The target was a bacterial toxin of the RelE/ParE family, from a type II toxin-antitoxin system. The site combined an exposed strand near its N-terminus with the neighbouring helices, and the starting nanobody laid CDR3 along the strand and CDR2 against the helices.

Target sequence: MRYEVVITRSAERELKSLSVAVAQRIGDRLRALANGQHPGQARRLKGSANFRLRVGDYRVIYTVEDQSRRVTILAIGHRRDVYKDR

Starting nanobody: QVQLVESGGGLVQAGGSLRLACIASGRTSSIKSMAWFRQAPGKEREFVAAILYLLGITYYGESVKGRFTISRDNAKNTVYLQMNRLKPEDTAVYFCAAEVKRLRFSPNERNYNFWGQGTQVTVSS

In silico complex, binder last:
């Protein structure tokens, strides 16, 4: 059984602004999430249901809803530009 | 508005291969993903495979994983379904579908906005 992965419009715009190489590496990690593989470098953010996944100098913020088998990609940003509302 | 036309269906013996094509026209720049669905007589429509345009990520239904490959020719607005090691159970009308609203991997047919008319695939034993 696989997960549905939904990419928010905000995260889509952030993906489009990245180099092809970085976007592809992020895409490979998203494929793993869609296949139900929870990467070991993902960390649950303190005090929230959000997860953080590192890809080079970038971070991907996402949620997992296990009952609906859905992953939502909320934000993608450079690790120095920490998103405040996660 | 997007128009989708499937081709490449036909009759093939079990163990054989076919390659389906889905050609998109119209506002093709709005497409975020393409998928194949199939429907056998008396059954509900079943998800087969999808490809996300932005990332090139592919996703497969359990019954076809390892046998079918979805791919895209970026220059020609065409998505292919390579079907190998075909079984009689693969006999169905195959539909191409496009999603234009949101970038997602989704097996749910309700998320797809535009549909082709379908192409028949018949696998004889």
């Amino acid at each position: 059984m696989r997960y549905e992965v939904v990419i928010t419009r905000s995260a889509e715009r952030e993906l489009k602004s990245l180099s092809v190489a970085v976007a592809q590496r992020i895409g490979d990690r998203l494929r793993a999430l869609a296949n139900g593989q929870h990467p070991g470098q993902a960390r649950r953010l303190k005090g929230s249901a959000n997860f953080r996944l590192r890809v080079g100098d970038y971070r991907v913020i996402y949620t997992v809803e296990d009952q609906s088998r859905r992953v939502t990609i909320l934000a993608i940003g450079h690790r120095r530009d920490v998103y405040k509302d996660r | 508005q997007v128009q989708l036309v499937e081709s490449g269906g036909g009759l093939v013996q079990a163990g054989g291969s076919l390659r389906l094509a889905c050609i998109a026209s119209g506002r093709t720049s709005s497409i975020k993903s393409m998928a194949w669905f199939r429907q056998a007589p008396g059954k509900e429509r079943e998800f087969v495979a999808a490809i996300l345009y932005l990332l090139g990520i592919t996703y497969y239904g359990e019954s076809v994983k390892g046998r079918f490959t979805i791919s895209r020719d970026n220059a020609k607005n065409t998505v292919y379904l390579q079907m190998n090691r075909l079984k009689p159970e693969d006999t169905a009308v195959y539909f191409c579908a496009a999603e234009v609203k949101r970038l997602r991997f989704s097996p749910n047919e309700r998320n797809y906005n535009f549909w082709g008319q379908g192409t028949q695939v018949t696998v004889s034993s």

Residues are numbered sequentially along each chain, not by an antibody scheme. All structures and outcomes here were computed, and none was checked by experiment.

## Variant 1: Y59W

Binder Tyr59, in CDR2, only grazed target Arg2 and Ala34. With tryptophan there, predicted affinity fell, and the starting sequence remained the working design. The indole rested against target Arg31 and Ala34, a fuller contact that did not explain the loss.

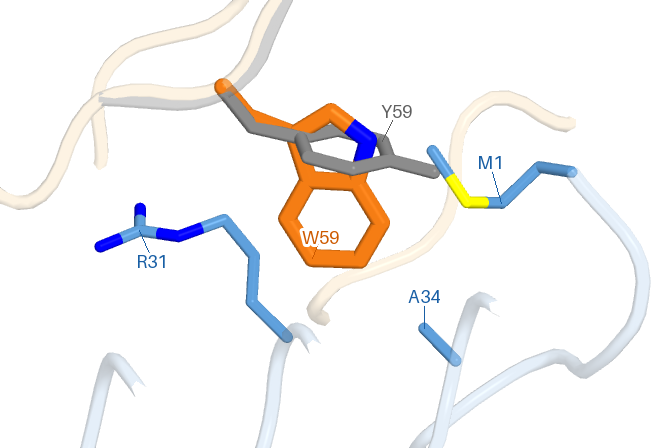
Y59W near target Met1, Arg31 and Ala34, with the old binder laid onto the new pose, the old side chain gray, the new one orange and target residues blue. Each close-up shows one of several predicted models, with close polar atoms joined by dashes; a bond that most other predictions lack is treated as absent in the text.

## Variant 2: I57Q

Glutamine replaced CDR2's Ile57, which lay against Gly27 and Arg31 on a target helix. The variant came out far behind in the prediction and could not be placed reliably. Glycine leaves a shallow patch on a helix, which a long, flexible side chain with a polar tip probably covered poorly.

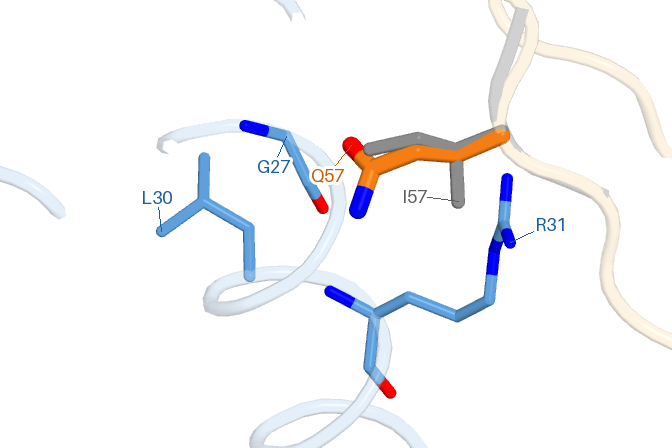
I57Q laid onto the earlier pose, beside target Gly27, Leu30 and Arg31.

## Variant 3: Y112F

This replacement removed the hydroxyl from Tyr112, a CDR3 residue with no lasting target contact. Predicted affinity rose sharply, and the variant became the working design. Phe112 made no steady contact either, but binder Phe105 now reached target Arg31. The benefit was presumably indirect, perhaps through how the loop settled against the nanobody's body.

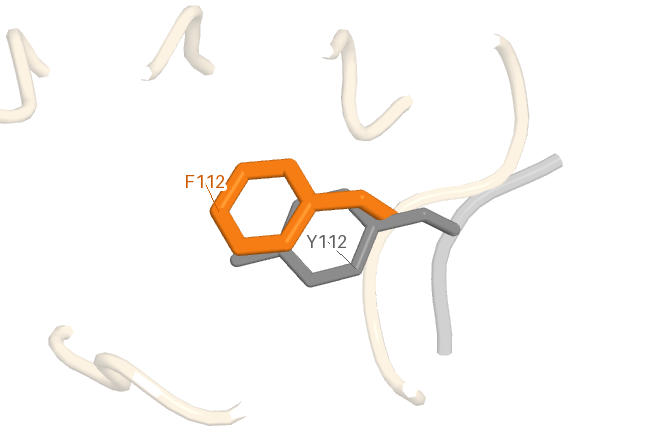
Y112F, with no target residue near enough to be drawn.

## Variant 4: S106L

Ser106 of CDR3, which sat against Glu4 on the target strand, was changed to leucine. The prediction put this variant far behind the working design. No dependable binding mode emerged, possibly because a larger, greasy side chain was hard to accommodate beside the carboxylate.

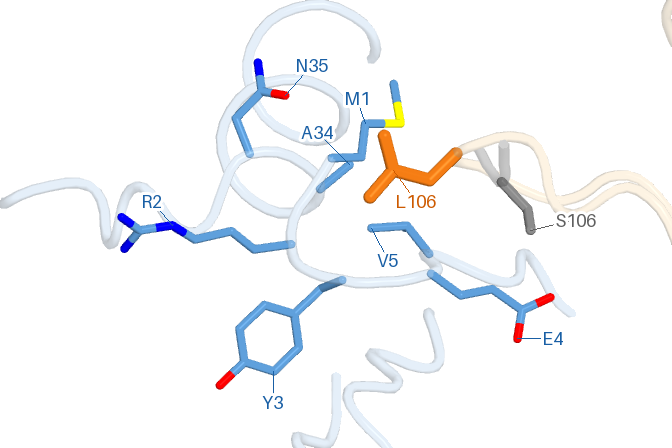
S106L laid onto the earlier pose, with target Met1 through Val5, Ala34 and Asn35.

## Variant 5: I57L

Binder Ile57, over target Gly27 and Arg31, was exchanged for its isomer leucine. Predicted affinity held about level, and isoleucine stayed. Leu57 kept the Gly27 contact but lost Arg31, while the backbone of binder Leu55 gained a hydrogen bond to target Gln24. The loss and gain may have cancelled.

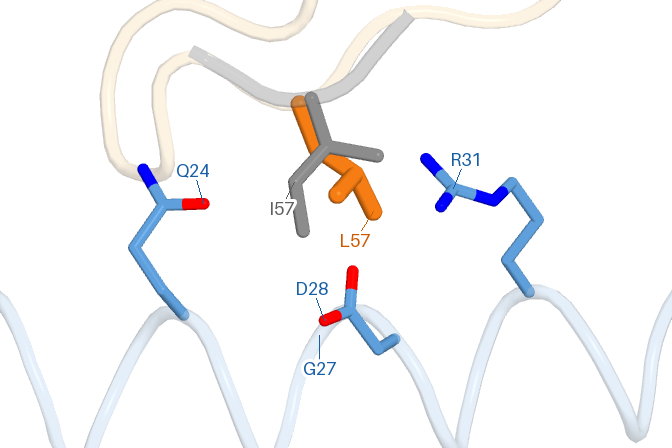
I57L beside target Gln24, Gly27, Asp28 and Arg31.

## Variant 6: S106F+N111R

Both replaced CDR3 residues met target Glu4, Ser106 by close contact and Asn111 through a hydrogen bond. Predicted affinity fell steeply, and the pair was dropped. Phe106 lay against target Arg2 and Glu4, while Arg111 formed a salt bridge with Glu4 but also approached target Arg70. Binder Phe105 lost touch with target Ala34. Crowding or charge repulsion could have outweighed the salt bridge, though their shares could not be separated.

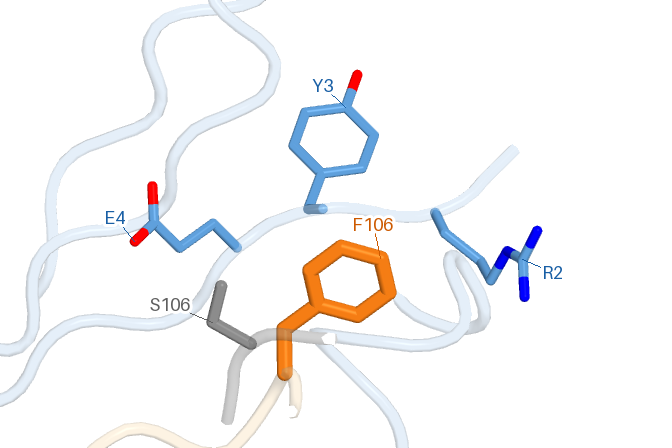
S106F beside target Arg2, Tyr3 and Glu4.

## Variant 7: L55V

Leu55 of CDR2, touching Leu15 and Ala23 on the target helices, was shortened to valine. The prediction was essentially unchanged, so leucine was retained. Val55 kept both partners and added target Gly27. Binder Leu54 and Ile57 gained contact with target Glu12 and Gln24 respectively, while binder Leu103 slipped off Glu12. A smaller aliphatic group apparently served this patch about equally well.

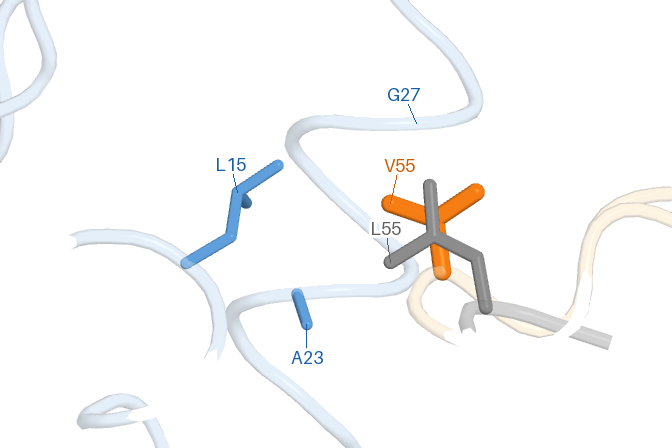
L55V among target Leu15, Ala23 and Gly27.

## Variant 8: L103T

Threonine took the place of CDR3's Leu103, which paired its backbone with target Ile7 and leaned on Ile7 and Glu12. This variant finished far behind in the prediction, without a trustworthy pose. Although threonine suits strands, it is shorter and more polar, and the pairing may have depended on leucine's nonpolar cover.

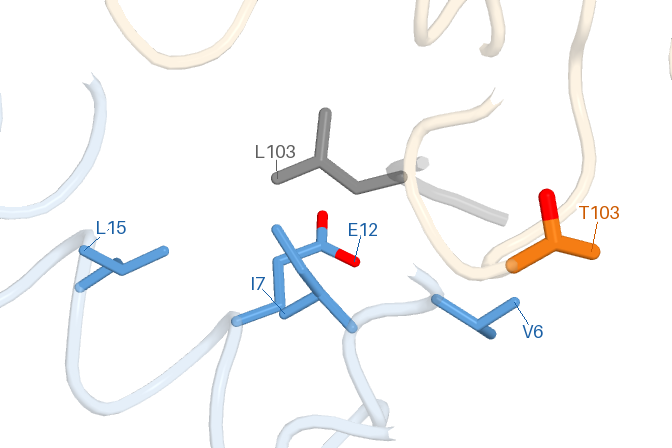
L103T laid onto the earlier pose, near target Val6, Ile7, Glu12 and Leu15.

## Variant 9: K32W+I57W

Tryptophans replaced CDR1's Lys32, salt-bridged to target Glu12 although close to target Lys16, and CDR2's Ile57, which covered target Gly27 and Arg31. A large fall in predicted affinity followed, and the binder's placement became uncertain. Losing the salt bridge or forcing an indole against the helix could each have been responsible.

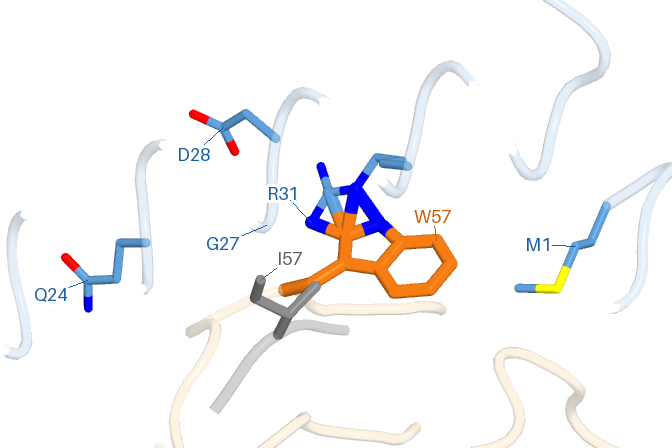
I57W with target Met1, Gln24, Gly27, Asp28 and Arg31.

## Variant 10: L54N+T58E

In CDR2, Leu54 rested on target Leu15 and Lys16, and Thr58 hydrogen-bonded through its backbone to target Arg31. Changing them to asparagine and glutamate left the variant far behind in the prediction. Asn54 only brushed Lys16, Glu58 found no steady partner, and binder Leu55 lost target Ala23. CDR2 seemed to have loosened, through either replacement or both; putting an acid near an arginine had not produced a salt bridge.

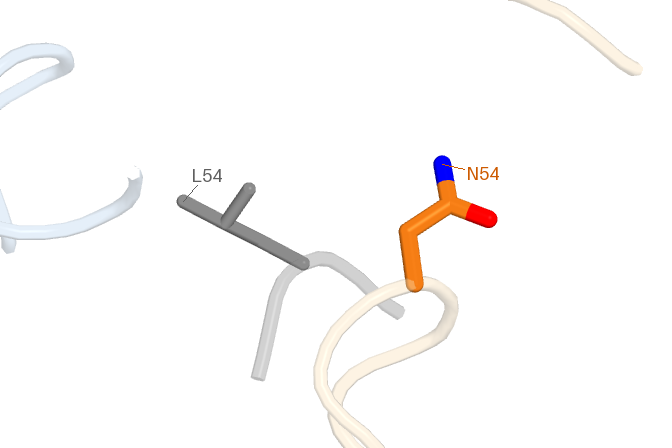
L54N, with the old binder laid onto the new pose and no target residue close enough to draw.

## Variant 11: L55N+R102P

Binder Leu55, in contact with target Leu15 and Ala23, became asparagine, and CDR3's Arg102, which by then only skimmed target Val6, became proline. Predicted affinity fell heavily, and no convincing complex was found. The amide may have suited the nonpolar patch poorly, or proline may have distorted the backbone just ahead of the strand pairing.

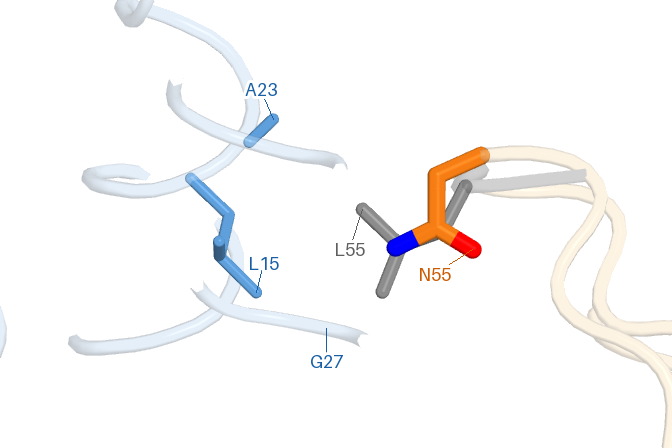
L55N laid onto the earlier pose, near target Leu15, Ala23 and Gly27.

## Variant 12: L55R+Y59W

Here binder Leu55, on target Leu15 and Ala23, became arginine, and binder Tyr59, then touching target Met1, became tryptophan. The pair came out roughly even in the prediction and was not adopted.

The pose shifted, however. Arg55 hydrogen-bonded to the backbone of target Lys16 and Leu18 and lay along Lys16 and Ala23. Trp59 covered target Gly27 and Arg31 and hydrogen-bonded to Asp28. Binder Ile57 moved off target Arg31 toward Ala23 and Gln24, and target Glu12 lost its salt bridge with binder Lys32 while meeting binder Leu54. One set of interactions had apparently been traded for another of similar worth.

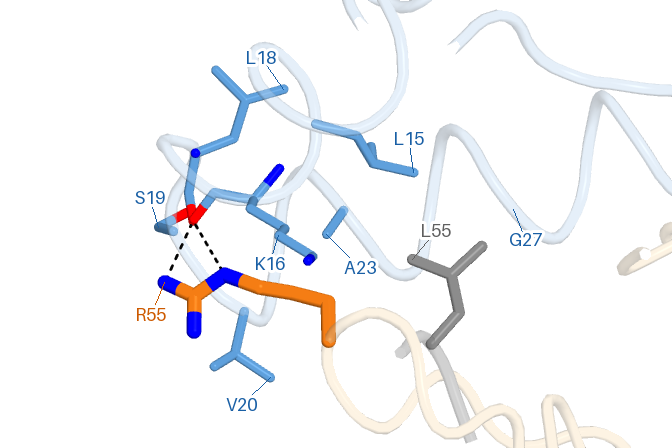
L55R with target Leu15, Lys16, Leu18, Ala23 and their neighbours.

## Variant 13: T58S

Binder Thr58, whose backbone bonded to target Arg31, was trimmed to serine. This variant came out ahead in the prediction and became the working design, carrying Y112F with it. The backbone bond persisted, and binder Leu55 and Ile57 gained contact with target Gly27 and Gln24 respectively. Binder Ser106 took over from Asn111 in hydrogen-bonding to target Glu4. Removing the methyl group plausibly let CDR2 settle more closely on the helix.

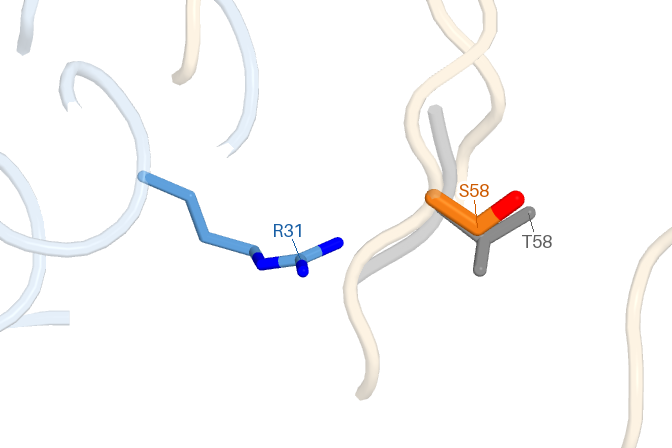
T58S beside target Arg31.

## Variant 14: S106I

Isoleucine replaced binder Ser106, which now both touched and hydrogen-bonded to target Glu4. Predicted affinity fell a long way. Ile106 contacted target Tyr3 and Glu4, and the backbone of binder Leu103 gained a bond to target Glu12, but the hydroxyl's bond was gone. Together with the leucine and phenylalanine variants, this suggested that the position needed something small and polar.

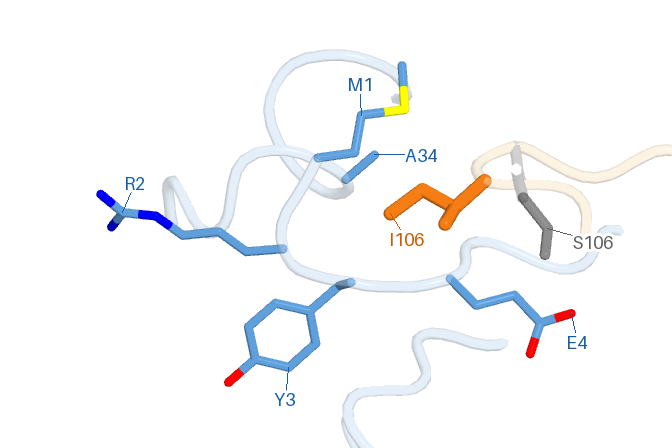
S106I with target Met1 through Glu4 and Ala34.

## Variant 15: S58I

Binder Ser58, bonded through its backbone to target Arg31, was changed to isoleucine. The variant landed far behind in the prediction, so serine stayed. The backbone bond survived, but binder Ile57 lost target Gln24, and target Glu4 switched its hydrogen bond from binder Ser106 back to Asn111. This undid much of the rearrangement seen with T58S. The order of serine, threonine, then isoleucine suggested a growing penalty for branched bulk.

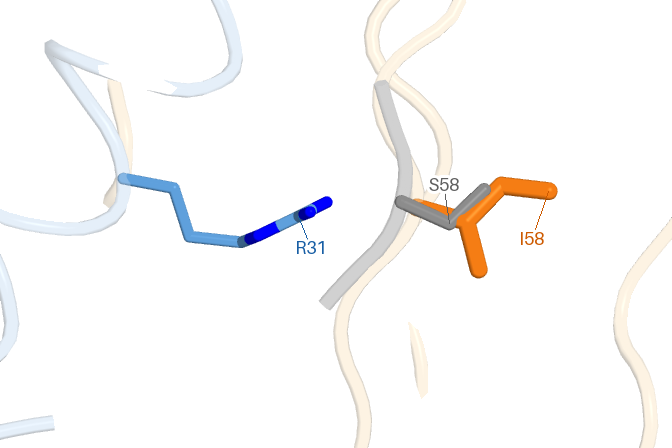
S58I beside target Arg31.

## Variant 16: F105V

Valine replaced CDR3's Phe105, which paired its backbone with target Val5 and nestled among target Met1, Val5, Leu30, Arg31 and Ala34. Predicted affinity hardly moved, and phenylalanine was kept. Val105 preserved the pairing but no longer reached Leu30 or Arg31, while binder Tyr59 picked up Arg31. That compensation, and valine's liking for strands, may have offset the missing ring.

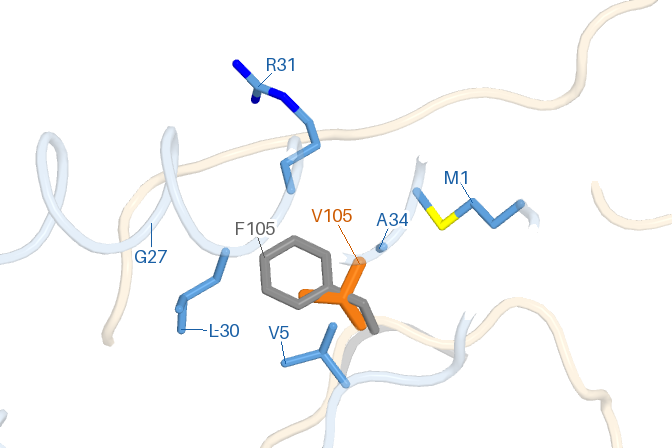
F105V among target Met1, Val5, Gly27, Leu30, Arg31 and Ala34.

## Variant 17: L55Y

Binder Leu55, now against target Leu15 and Gly27, was enlarged to tyrosine. The variant came out behind in the prediction. Tyr55 hydrogen-bonded to the backbone of target Leu15, Lys16 and Leu18 and touched Val20 and Ala23, and binder Arg104 and Asn111 gained contacts with target Glu4. However, binder Lys32, Ile57 and Phe105 lost their close fit with target Glu12, Gln24 and Ala34 respectively. Accommodating the rigid ring probably cost more across the interface than it earned locally.

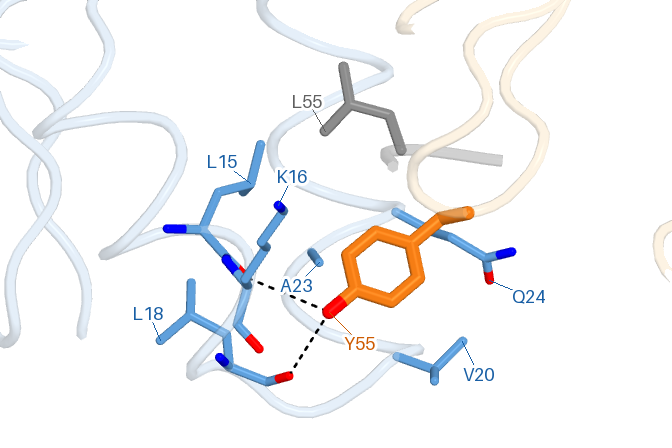
L55Y, with the old binder laid onto the new pose, near target Leu15, Lys16, Leu18, Val20, Ala23 and Gln24.

## Variant 18: G56N+I57T

In CDR2, Gly56 made only glancing contact with target Gln24, while Ile57 lay across target Gln24, Gly27 and Arg31. With asparagine and threonine in their places, predicted affinity rose, and both entered the working design. Asn56 hydrogen-bonded to Gln24, and Thr57 retained Gly27 and Arg31. The backbone of binder Leu103 gained a bond to target Glu12, while binder Pro107 left target Met1. Threonine may have preserved enough of isoleucine's branched shape while asparagine added a polar anchor, but neither was tried alone.

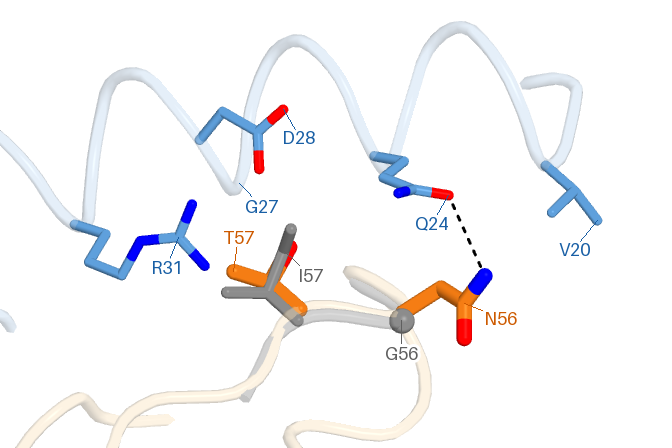
G56N+I57T with target Val20, Gln24, Gly27, Asp28 and Arg31.

## What the predictions favored

The best design overall was G56N+I57T+T58S+Y112F, which came out far ahead of the start in the prediction, with a confidently modelled interface.

Final nanobody: QVQLVESGGGLVQAGGSLRLACIASGRTSSIKSMAWFRQAPGKEREFVAAILYLLNTSYYGESVKGRFTISRDNAKNTVYLQMNRLKPEDTAVYFCAAEVKRLRFSPNERNFNFWGQGTQVTVSS

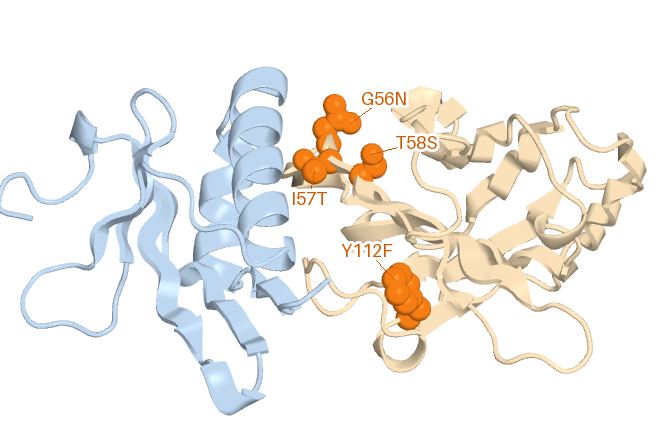
The final complex, with the target pale blue, the binder pale orange and the side chains changed by G56N+I57T+T58S+Y112F as orange spheres.

Along the target strand, the predictions favored backbone pairing of binder positions 103 and 105 with target Ile7 and Val5. Leucine was strongly preferred to threonine at 103, whereas phenylalanine or valine served at 105. Target Glu4 was met by a salt bridge from binder Arg104 and by the small, polar Ser106. Away from the contact surface, phenylalanine was much preferred to tyrosine at binder position 112.

On the helices, the predictions favored a compact CDR2, with leucine retained at 54, leucine or valine at 55, and serine at 58. Position 57 suited a modest side chain over target Gly27, at best threonine accompanied by Asn56 reaching target Gln24. Binder Lys32 supplied a salt bridge to target Glu12.

The predictions argued against large hydrophobic side chains at binder position 106, isoleucine at 58 and glutamine at 57, and against tyrosine at 55 or tryptophan at 59 as lone replacements. Extra local contacts from bigger side chains often failed to raise predicted affinity, and the favored changes were modest ones that kept both loops seated.